The target is a PhnB-like domain-containing protein from Bacillota.

Target sequence, possibly a single domain of the protein: MITPYLTFNGNCKDALNFYRAVFHCDEPKVLPYGDYMPEGSKTPPELLRTWVMHAEMVICGTNVWFADEAAPPKNGDNIKLTATVPTGKEATAIFDTLCAGGEVTLPPTETFYSVFHAAVTDKFGVNWNVVAEEMPKQVEG

Starting minibinder sequence: HSSGAEEAEREALKKRIREIMVRIMVHFLDRPELTEAHPELKMLIARFMKYAEEEDDEGLRSVLRALRELEEEVAQ

The two are predicted to dock like this:
């Protein structure tokens, strides 16, 4: 089993809320850092209060891990998460919200294998394909 | 089934584990290069959540031991 692990630099909670809204996910399992502050720490208490130590959310049937890390993520373009959903209508709705604040890398298009394929680097730097399982009707004929 | 004493001990163990994780993250915030040097922290956190949910006391103790070693290493 392979588990996608998405990392952030203090905005993981925002990302969880965003993906939950985009994909209509059940409530994620979240382990926060909490309010504990070690003696002599230079870290502001509010910083860790909003940080996510570990979270898990099921997106399109796949469990995905989330966390905040001390170092900023380094985003490339060689790994993409492919969200496959049943219909073109669902794919359109997901993509319209997923691409907000991001950079569309493949505008929505019909292909021989799907009524909807699009790609985006979202506002958190995560690369996605969105693909409908629904086939073009001309292929059926 | 766990007894009241076992349940109290498990909660104390989980608290100790969480506090060590916070202390290690504070070190990582001070020295961000430690994040890439110590990828085991993320795996230990994930295992902690699993073992806590399963009430696996031996798993929790193994995570505690590993976190203590990691804390000693990053505090140097």
């Amino acid at each position: 089993m392979i588990t996608p692990y998405l990392t952030f630099n203090g905005n993981c909670k925002d990302a969880l809320n965003f993906y939950r809204a985009v994909f209509h996910c059940d409530e994620p399992k979240v382990l926060p850092y909490g309010d504990y502050m070690p003696e002599g720490s230079k870290t502001p208490p509010e910083l860790l209060r909003t940080w996510v130590m570990h979270a898990e959310m099921v997106i399109c049937g796949t469990n995905v891990w989330f966390a905040d890390e001390a170092a900023p993520p380094k985003n490339g373009d060689n790994i993409k998460l492919t969200a496959t959903v049943p219909t073109g209508k669902e794919a359109t709705a997901i993509f319209d919200t997923l691409c907000a604040g991001g950079e569309v890398t493949l505008p929505p298009t019909e292909t021989f294998y799907s009524v909807f394929h699009a790609a985006v680097t979202d506002k958190f730097g995560v690369n996605w394909n969105v693909v409908a399982e629904e086939m073009p009707k001309q292929v059926e004929g | 089934h766990s007894s009241g004493a076992e349940e109290a001990e498990r909660e104390a163990l989980k608290k100790r584990i969480r506090e060590i994780m916070v202390r290690i993250m504070v070190h990582f915030l001070d020295r961000p290069e430690l994040t890439e040097a110590h990828p085991e922290l993320k795996m230990l956190i994930a295992r902690f959540m699993k073992y806590a949910e399963e009430e696996d006391d031996e798993g929790l103790r193994s995570v505690l031991r590993a976190l203590r070693e990691l804390e000693e290493e990053v505090a140097q």

All structures and effects described here come from comparing computer predictions of the complex, and none has been measured.

## Valine at 45

With I to V at position 45, predicted binding holds, and the starting design remains the reference, the best design so far. In the binder's third helix, valine rests against target M53 and H54 just as isoleucine does. The extra methyl group of isoleucine appears unnecessary for reaching this patch.

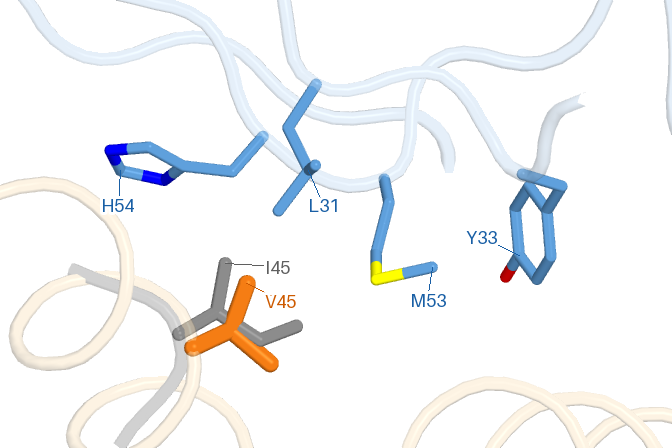
I to V at position 45, with the old side chain in gray, the new one in orange, and target L31, Y33, M53 and H54 in blue. The close-ups each come from a single predicted structure, whose polar contacts are dashed; the text counts only contacts that most of the models share.

## Glutamate at 26, serine at 35

V to E at position 26, together with T to S at position 35, is predicted to leave binding about unchanged. In the first helix, glutamate trades valine's contact with target P38 for target S41 and T43, hydrogen bonding to S41. In the second helix, serine only grazes the target near A70, much as threonine does. The new polar contact may simply offset lost ones, including hydrogen bonds from binder R18 to the target P32 backbone and from binder R23 to target Y36. Neither replacement is kept.

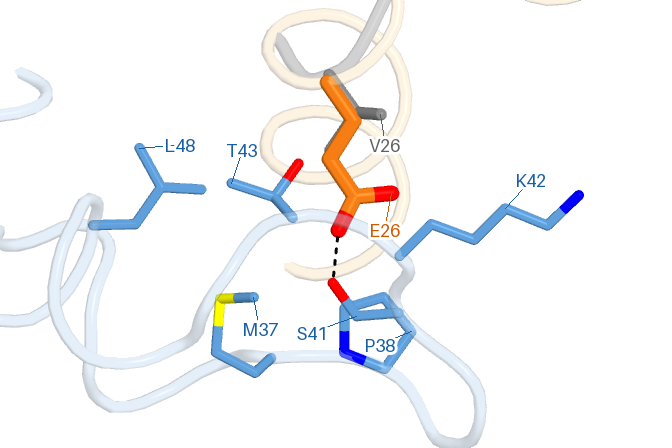
V to E at position 26, with target P38, S41 and T43.

## Phenylalanine at 46, proline at 53

Should A to F at position 46 and E to P at position 53 be made, recognition is expected to continue essentially unaltered. Both lie in the third helix. Alanine touches only target W65, whereas the phenyl ring also reaches target Y5 and H54. Proline, generally a poor helix former, gives up the salt bridge to target K29. A gain and a loss may cancel, though this mutant cannot separate them. The reference stands.

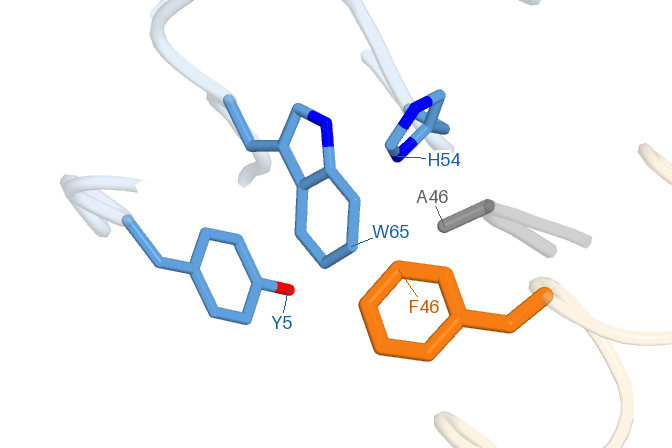
A to F at position 46, with target Y5, H54 and W65.

## Serine at 46

If A to S at position 46 were made, modelled binding would probably be compromised. Serine keeps the contact with target W65 and adds a hydrogen bond to target E56. A hydroxyl must shed water to sit beside an aromatic ring, and the new bond may not repay that cost. Alanine stays.

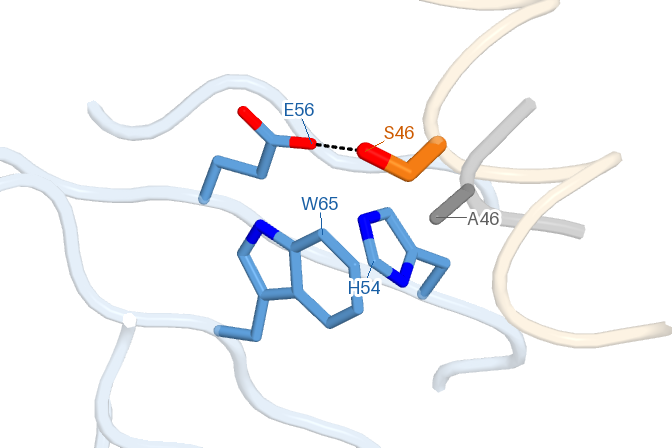
A to S at position 46, with target H54, E56 and W65.

## Histidine at 29, methionine at 45

The predicted affinity conferred by L to H at position 29 and I to M at position 45 trails that of the reference. In the first helix, histidine retains leucine's partners, target W51 and A70, and hydrogen bonds to target T43. Methionine adds target L31 to M53 and H54. These added contacts do not explain the decline, though a polar ring may suit the site beside target W51 less well than leucine. Both replacements are dropped.

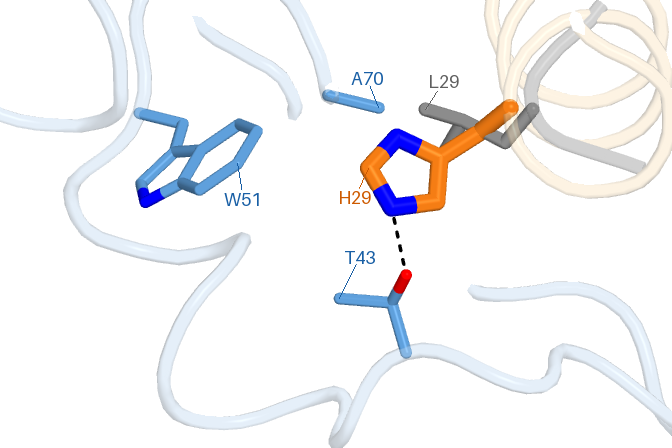
L to H at position 29, with the old binder overlaid on the new pose, beside target T43, W51 and A70.

## Leucine at 18, tryptophan at 29

Computed binding worsens with R to L at position 18 and L to W at position 29, both in the first helix. Leucine touches target L31 and Y36 but cannot reproduce arginine's hydrogen bond to the target P32 backbone. Tryptophan lies against target L47 and L48 instead of W51 and A70, perhaps because it is too bulky for the original site. Either change could be responsible, and neither is kept.

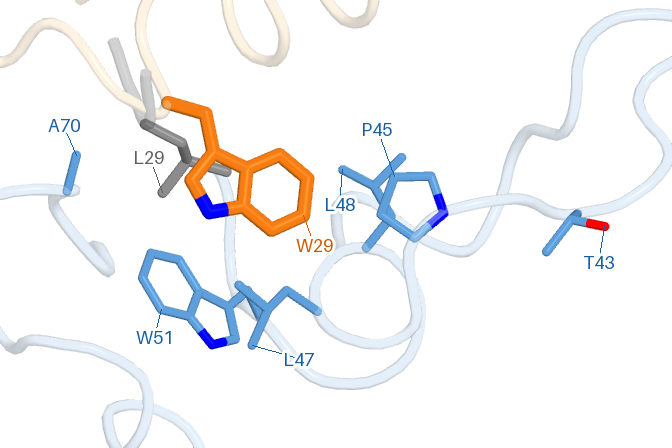
L to W at position 29, with target L47, L48, W51 and A70.

## Aspartate at 19

E to D at position 19 is predicted to leave binding much as it is. Shorter by one methylene, this first-helix side chain no longer rests steadily on target Y36, while elsewhere binder D30 gains a hydrogen bond to target S41. The glutamate contact seems minor or easily compensated. The reference is unchanged.

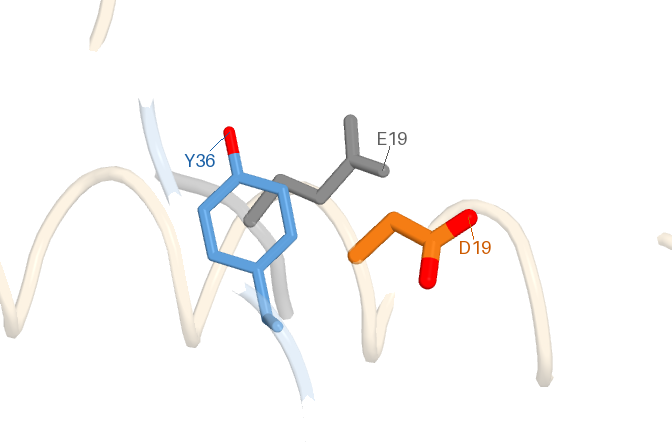
E to D at position 19, with target Y36.

## Serine at 21, leucine at 32

Should M to S at position 21 and P to L at position 32 be made, modelled recognition will stay about level. In the first helix, the much smaller serine still touches target M53, hinting that methionine's length is dispensable. In the second helix, proline has no lasting target contact and leucine merely brushes target A70. The pair is not carried forward.

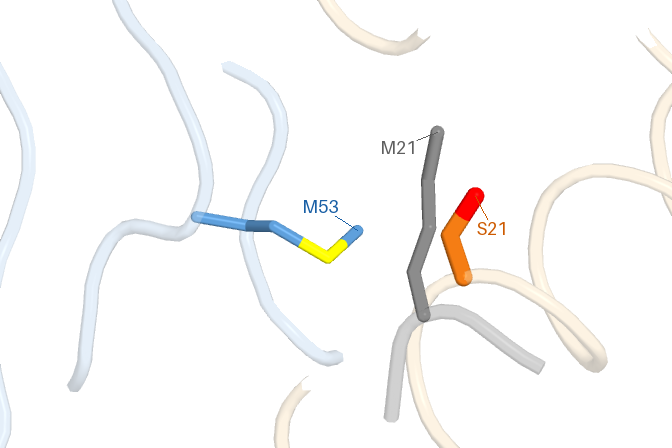
M to S at position 21, with target M53.

## Aspartate at 48

If F to D at position 48 were made, binding would be expected to suffer. Phenylalanine in the third helix lies against target L31, whereas aspartate finds no stable partner. A short, charged side chain is a poor cover for leucine, so lost hydrophobic contact is the likely cause. Phenylalanine stays.

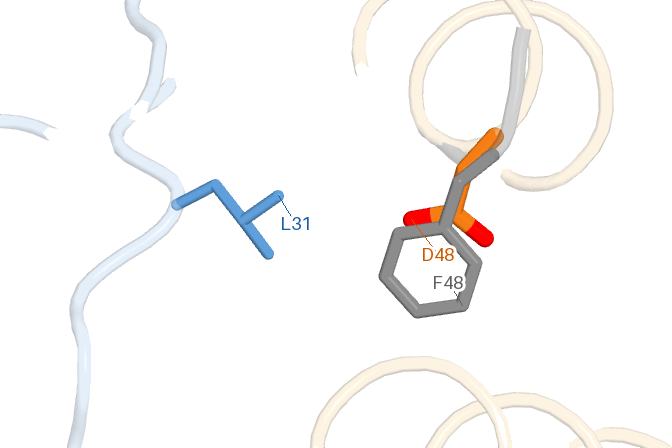
F to D at position 48, with target L31.

## Glutamate at 43

The computed affinity with M to E at position 43 falls far below that of the reference. Methionine in the third helix nestles against target Y5 and W65, aromatic rings that suit its flexible, polarizable side chain. The mutant cannot be placed reliably on the target, so its contacts are unknown. Burying a carboxylate against those rings is plausibly costly enough to disrupt the whole interface. Methionine is retained.

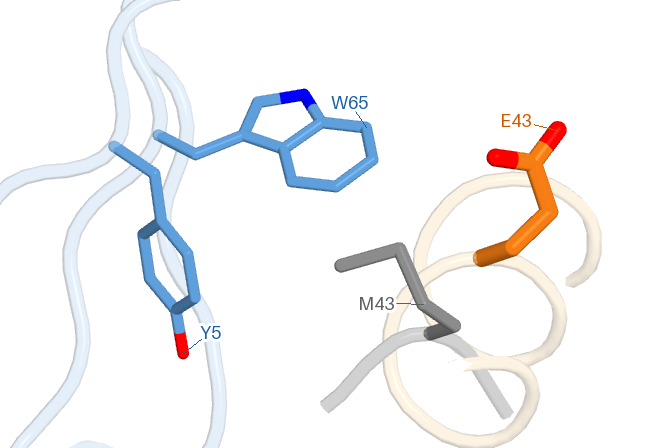
M to E at position 43, with target Y5 and W65.

## Leucine at 26 and 32

Predicted binding holds with V to L at position 26 and P to L at position 32. Binder L26 keeps valine's contact with target P38 and extends to target Y33, T43 and L48, while binder L32 again skims target A70. The broader packing brings no net benefit in this pairing, and the reference stands.

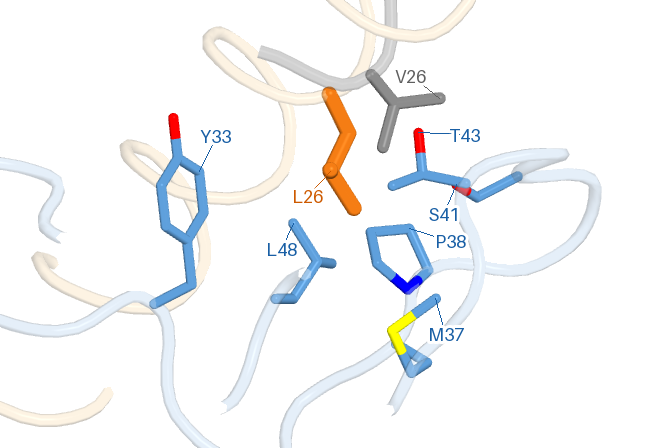
V to L at position 26, with target Y33, P38, T43 and L48.

## Lysine at 18 and 29

R to K at position 18, combined with L to K at position 29, is predicted to weaken binding. Binder K18 still touches target L31 but loses the hydrogen bond to the target P32 backbone. Binder K29 keeps target A70 but exchanges target W51 for L47. The earlier mutant at these two positions loses the same hydrogen bond and the same tryptophan contact, suggesting that at least one matters. Neither lysine is kept.

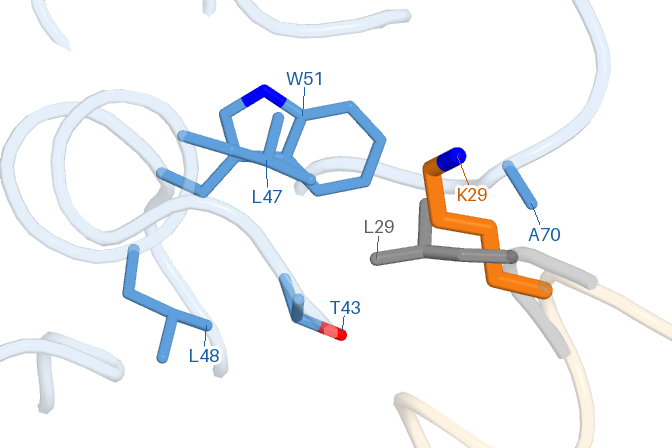
L to K at position 29, with target L47, W51 and A70.

## Leucine at 49

Should M to L at position 49 be made, recognition is expected to deteriorate. Methionine in the third helix spans target L31 and H54, but leucine reaches only H54. Both side chains are hydrophobic, so the difference probably lies in shape, with the longer, unbranched chain better able to bridge the two. Methionine stays.

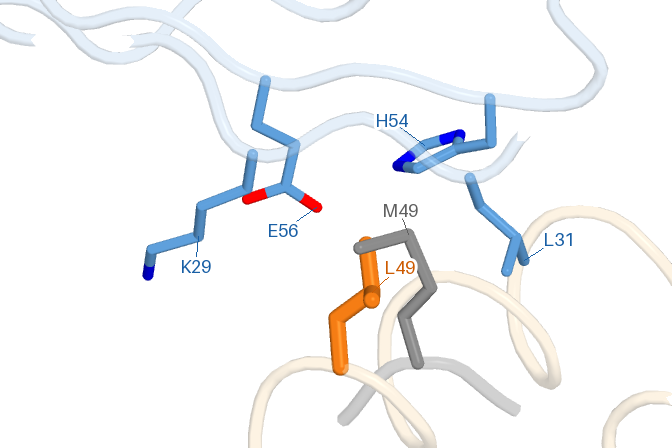
M to L at position 49, with target K29, L31, H54 and E56.

## Leucine at 26, histidine at 41

If V to L at position 26 and L to H at position 41 were made, modelled binding would probably be improved. Here binder L26 only grazes target L48, in place of valine's contact with target P38. Position 41, in the third helix, has no persistent target contact before or after. Binder M25 newly meets target W51, but the contacts offer no clear explanation, and neither replacement can be credited alone. This mutant becomes the reference.

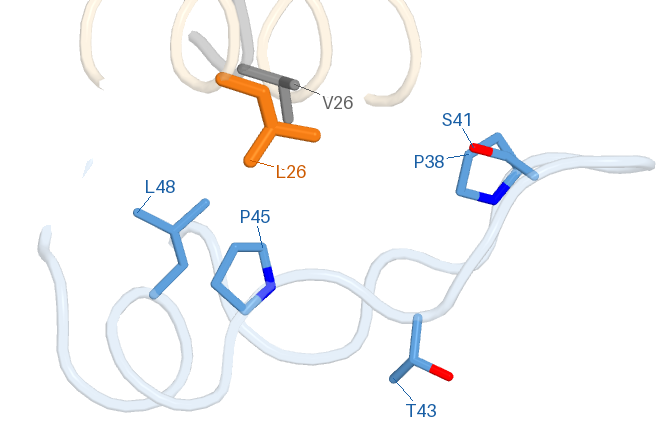
V to L at position 26, with target P38, S41, T43, P45 and L48.

## Asparagine at 42

The predicted affinity conferred by K to N at position 42 exceeds that of the reference. In the reference, this third-helix lysine lies against target Y5 and E69, without the salt bridge it forms in the starting design. Asparagine hydrogen bonds to both and stays packed against Y5. Its compact amide can both donate and accept, which seems well matched to a neighboring hydroxyl and carboxylate. The replacement is carried forward.

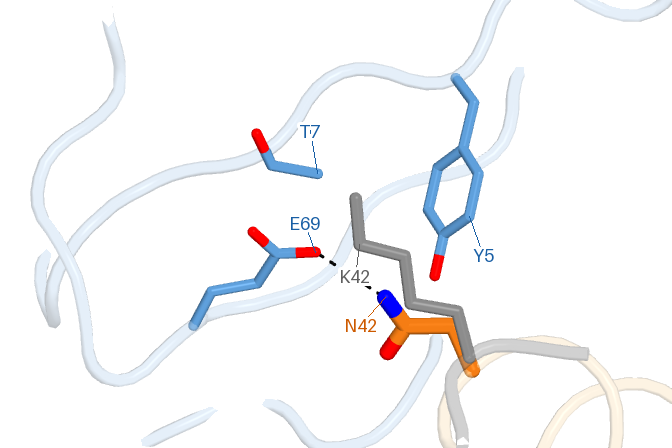
K to N at position 42, with target Y5, T7 and E69.

## Alanine at 21

Computed binding improves with M to A at position 21. Alanine touches target M53 as methionine does, so the contacts alone do not account for the gain. A small residue that favors helices may let the first helix settle more comfortably. Serine, neutral in its earlier pairing, is also small but is more polar and a weaker helix former. Alanine joins the reference.

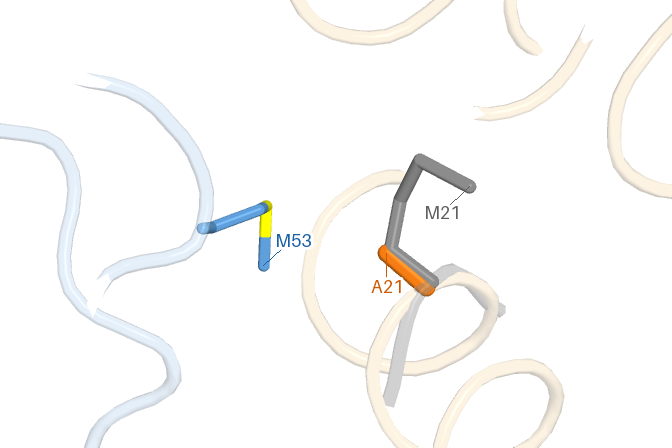
M to A at position 21, with target M53.

## Histidine at 18

R to H at position 18 is predicted to leave binding about unchanged. Arginine in the current reference only brushes target L31 and M53. Histidine sits against target Y33 and M53 and hydrogen bonds to the target backbone at P32 and Y33. These bonds may do little more than replace those made with water. Arginine stays.

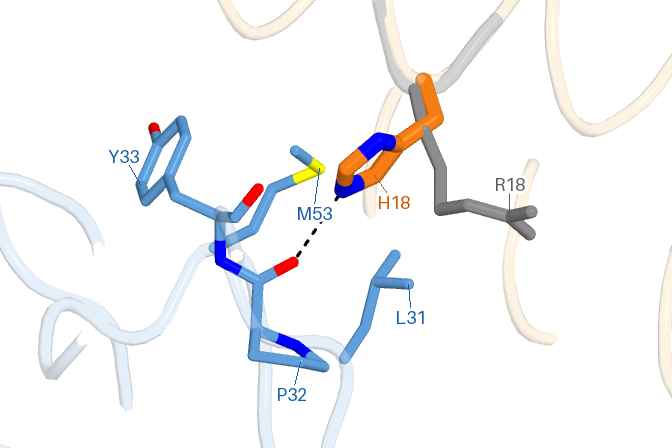
R to H at position 18, with target L31, P32, Y33 and M53.

## Leucine at 32

Should P to L at position 32 be made alone, modelled recognition will deteriorate. Neither side chain engages the target steadily, so the effect is probably indirect. Binder M25 and H38 gain contact with target E69, while binder N42 loses its hydrogen bond to target Y5. Proline may help set the local backbone geometry. The two earlier mutants that tolerate this leucine carry other replacements and have no asparagine bond to lose. Proline is retained.

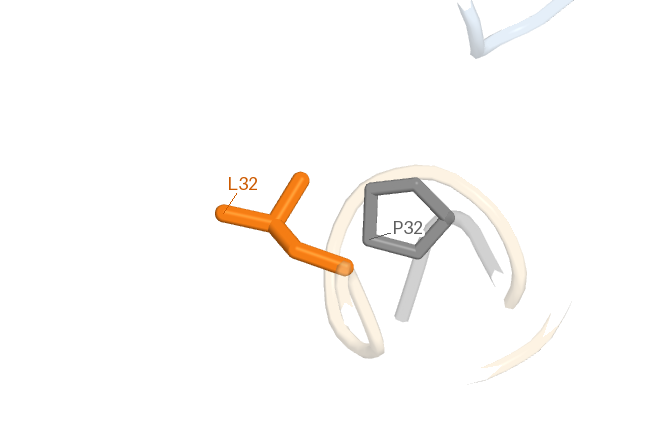
P to L at position 32, with no target residue near enough to be drawn.

## Glutamine at 38

If H to Q at position 38 were made, predicted binding would probably be untouched. Histidine in this binder loop has no regular partner, whereas glutamine touches target E69 and hydrogen bonds to the target A70 backbone. However, binder E36 loses its salt bridge to target K74 and binder I45 loses contact with target H54, which may cancel the gain. The replacement is not kept.

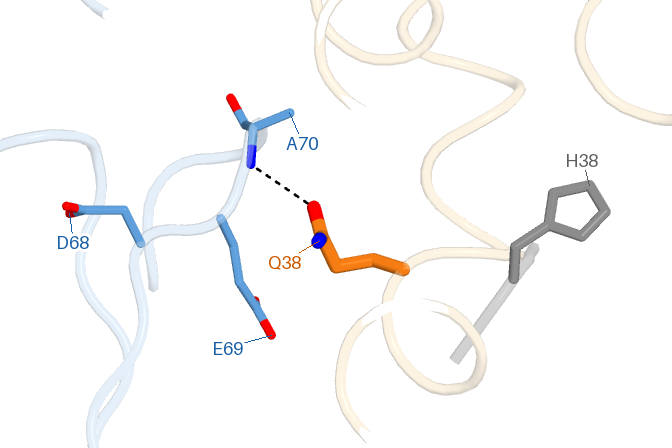
H to Q at position 38, with the old binder overlaid on the new pose, beside target D68, E69 and A70.

## The resulting design

The best design carries M to A at position 21, V to L at position 26, L to H at position 41 and K to N at position 42. It is predicted to bind far better than the starting design, and its interface is modelled with confidence.

Final sequence: HSSGAEEAEREALKKRIREIAVRIMLHFLDRPELTEAHPEHNMLIARFMKYAEEEDDEGLRSVLRALRELEEEVAQ

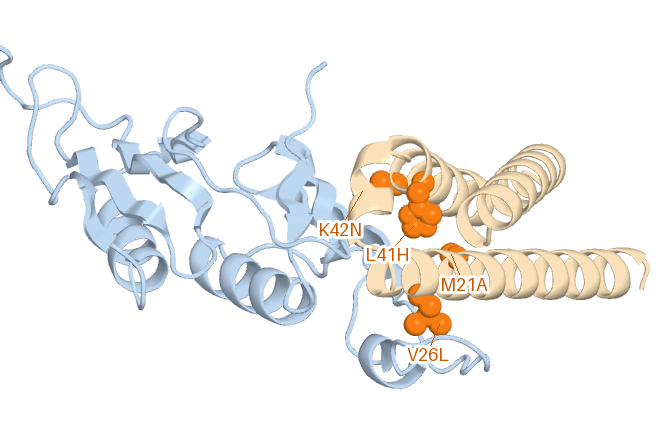
The whole final complex, with the target in pale blue, the binder in pale orange and the side chains that differ from the start as orange spheres.

## What the target asks of a binder

The predictions favor a hydrophobic face on the binder's third helix: M43 against target Y5 and W65, F48 against target L31, and a long, flexible M49 spanning target L31 and H54. Binder position 45 accepts isoleucine or valine, and position 46 prefers alanine to serine. Beside this face, a short amide at position 42 is favored for hydrogen bonding to target Y5 and E69.

On the first helix, the predictions favor alanine at position 21, facing target M53. They also support keeping binder L29 against target W51 and A70, although its alternatives appear only in double mutants. Binder L26, which in the final model lies along target P38, S41, T43, P45 and L48, is favored in combination with binder H41. Binder P32 is worth preserving even without a target partner.

The main thing to avoid is an acidic side chain on the hydrophobic face, at position 48 and above all at position 43. Extra hydrogen bonds are no sure gain either, since mutants that add them at positions 18, 26, 29, 38 and 46 are predicted to bind no better, and sometimes worse.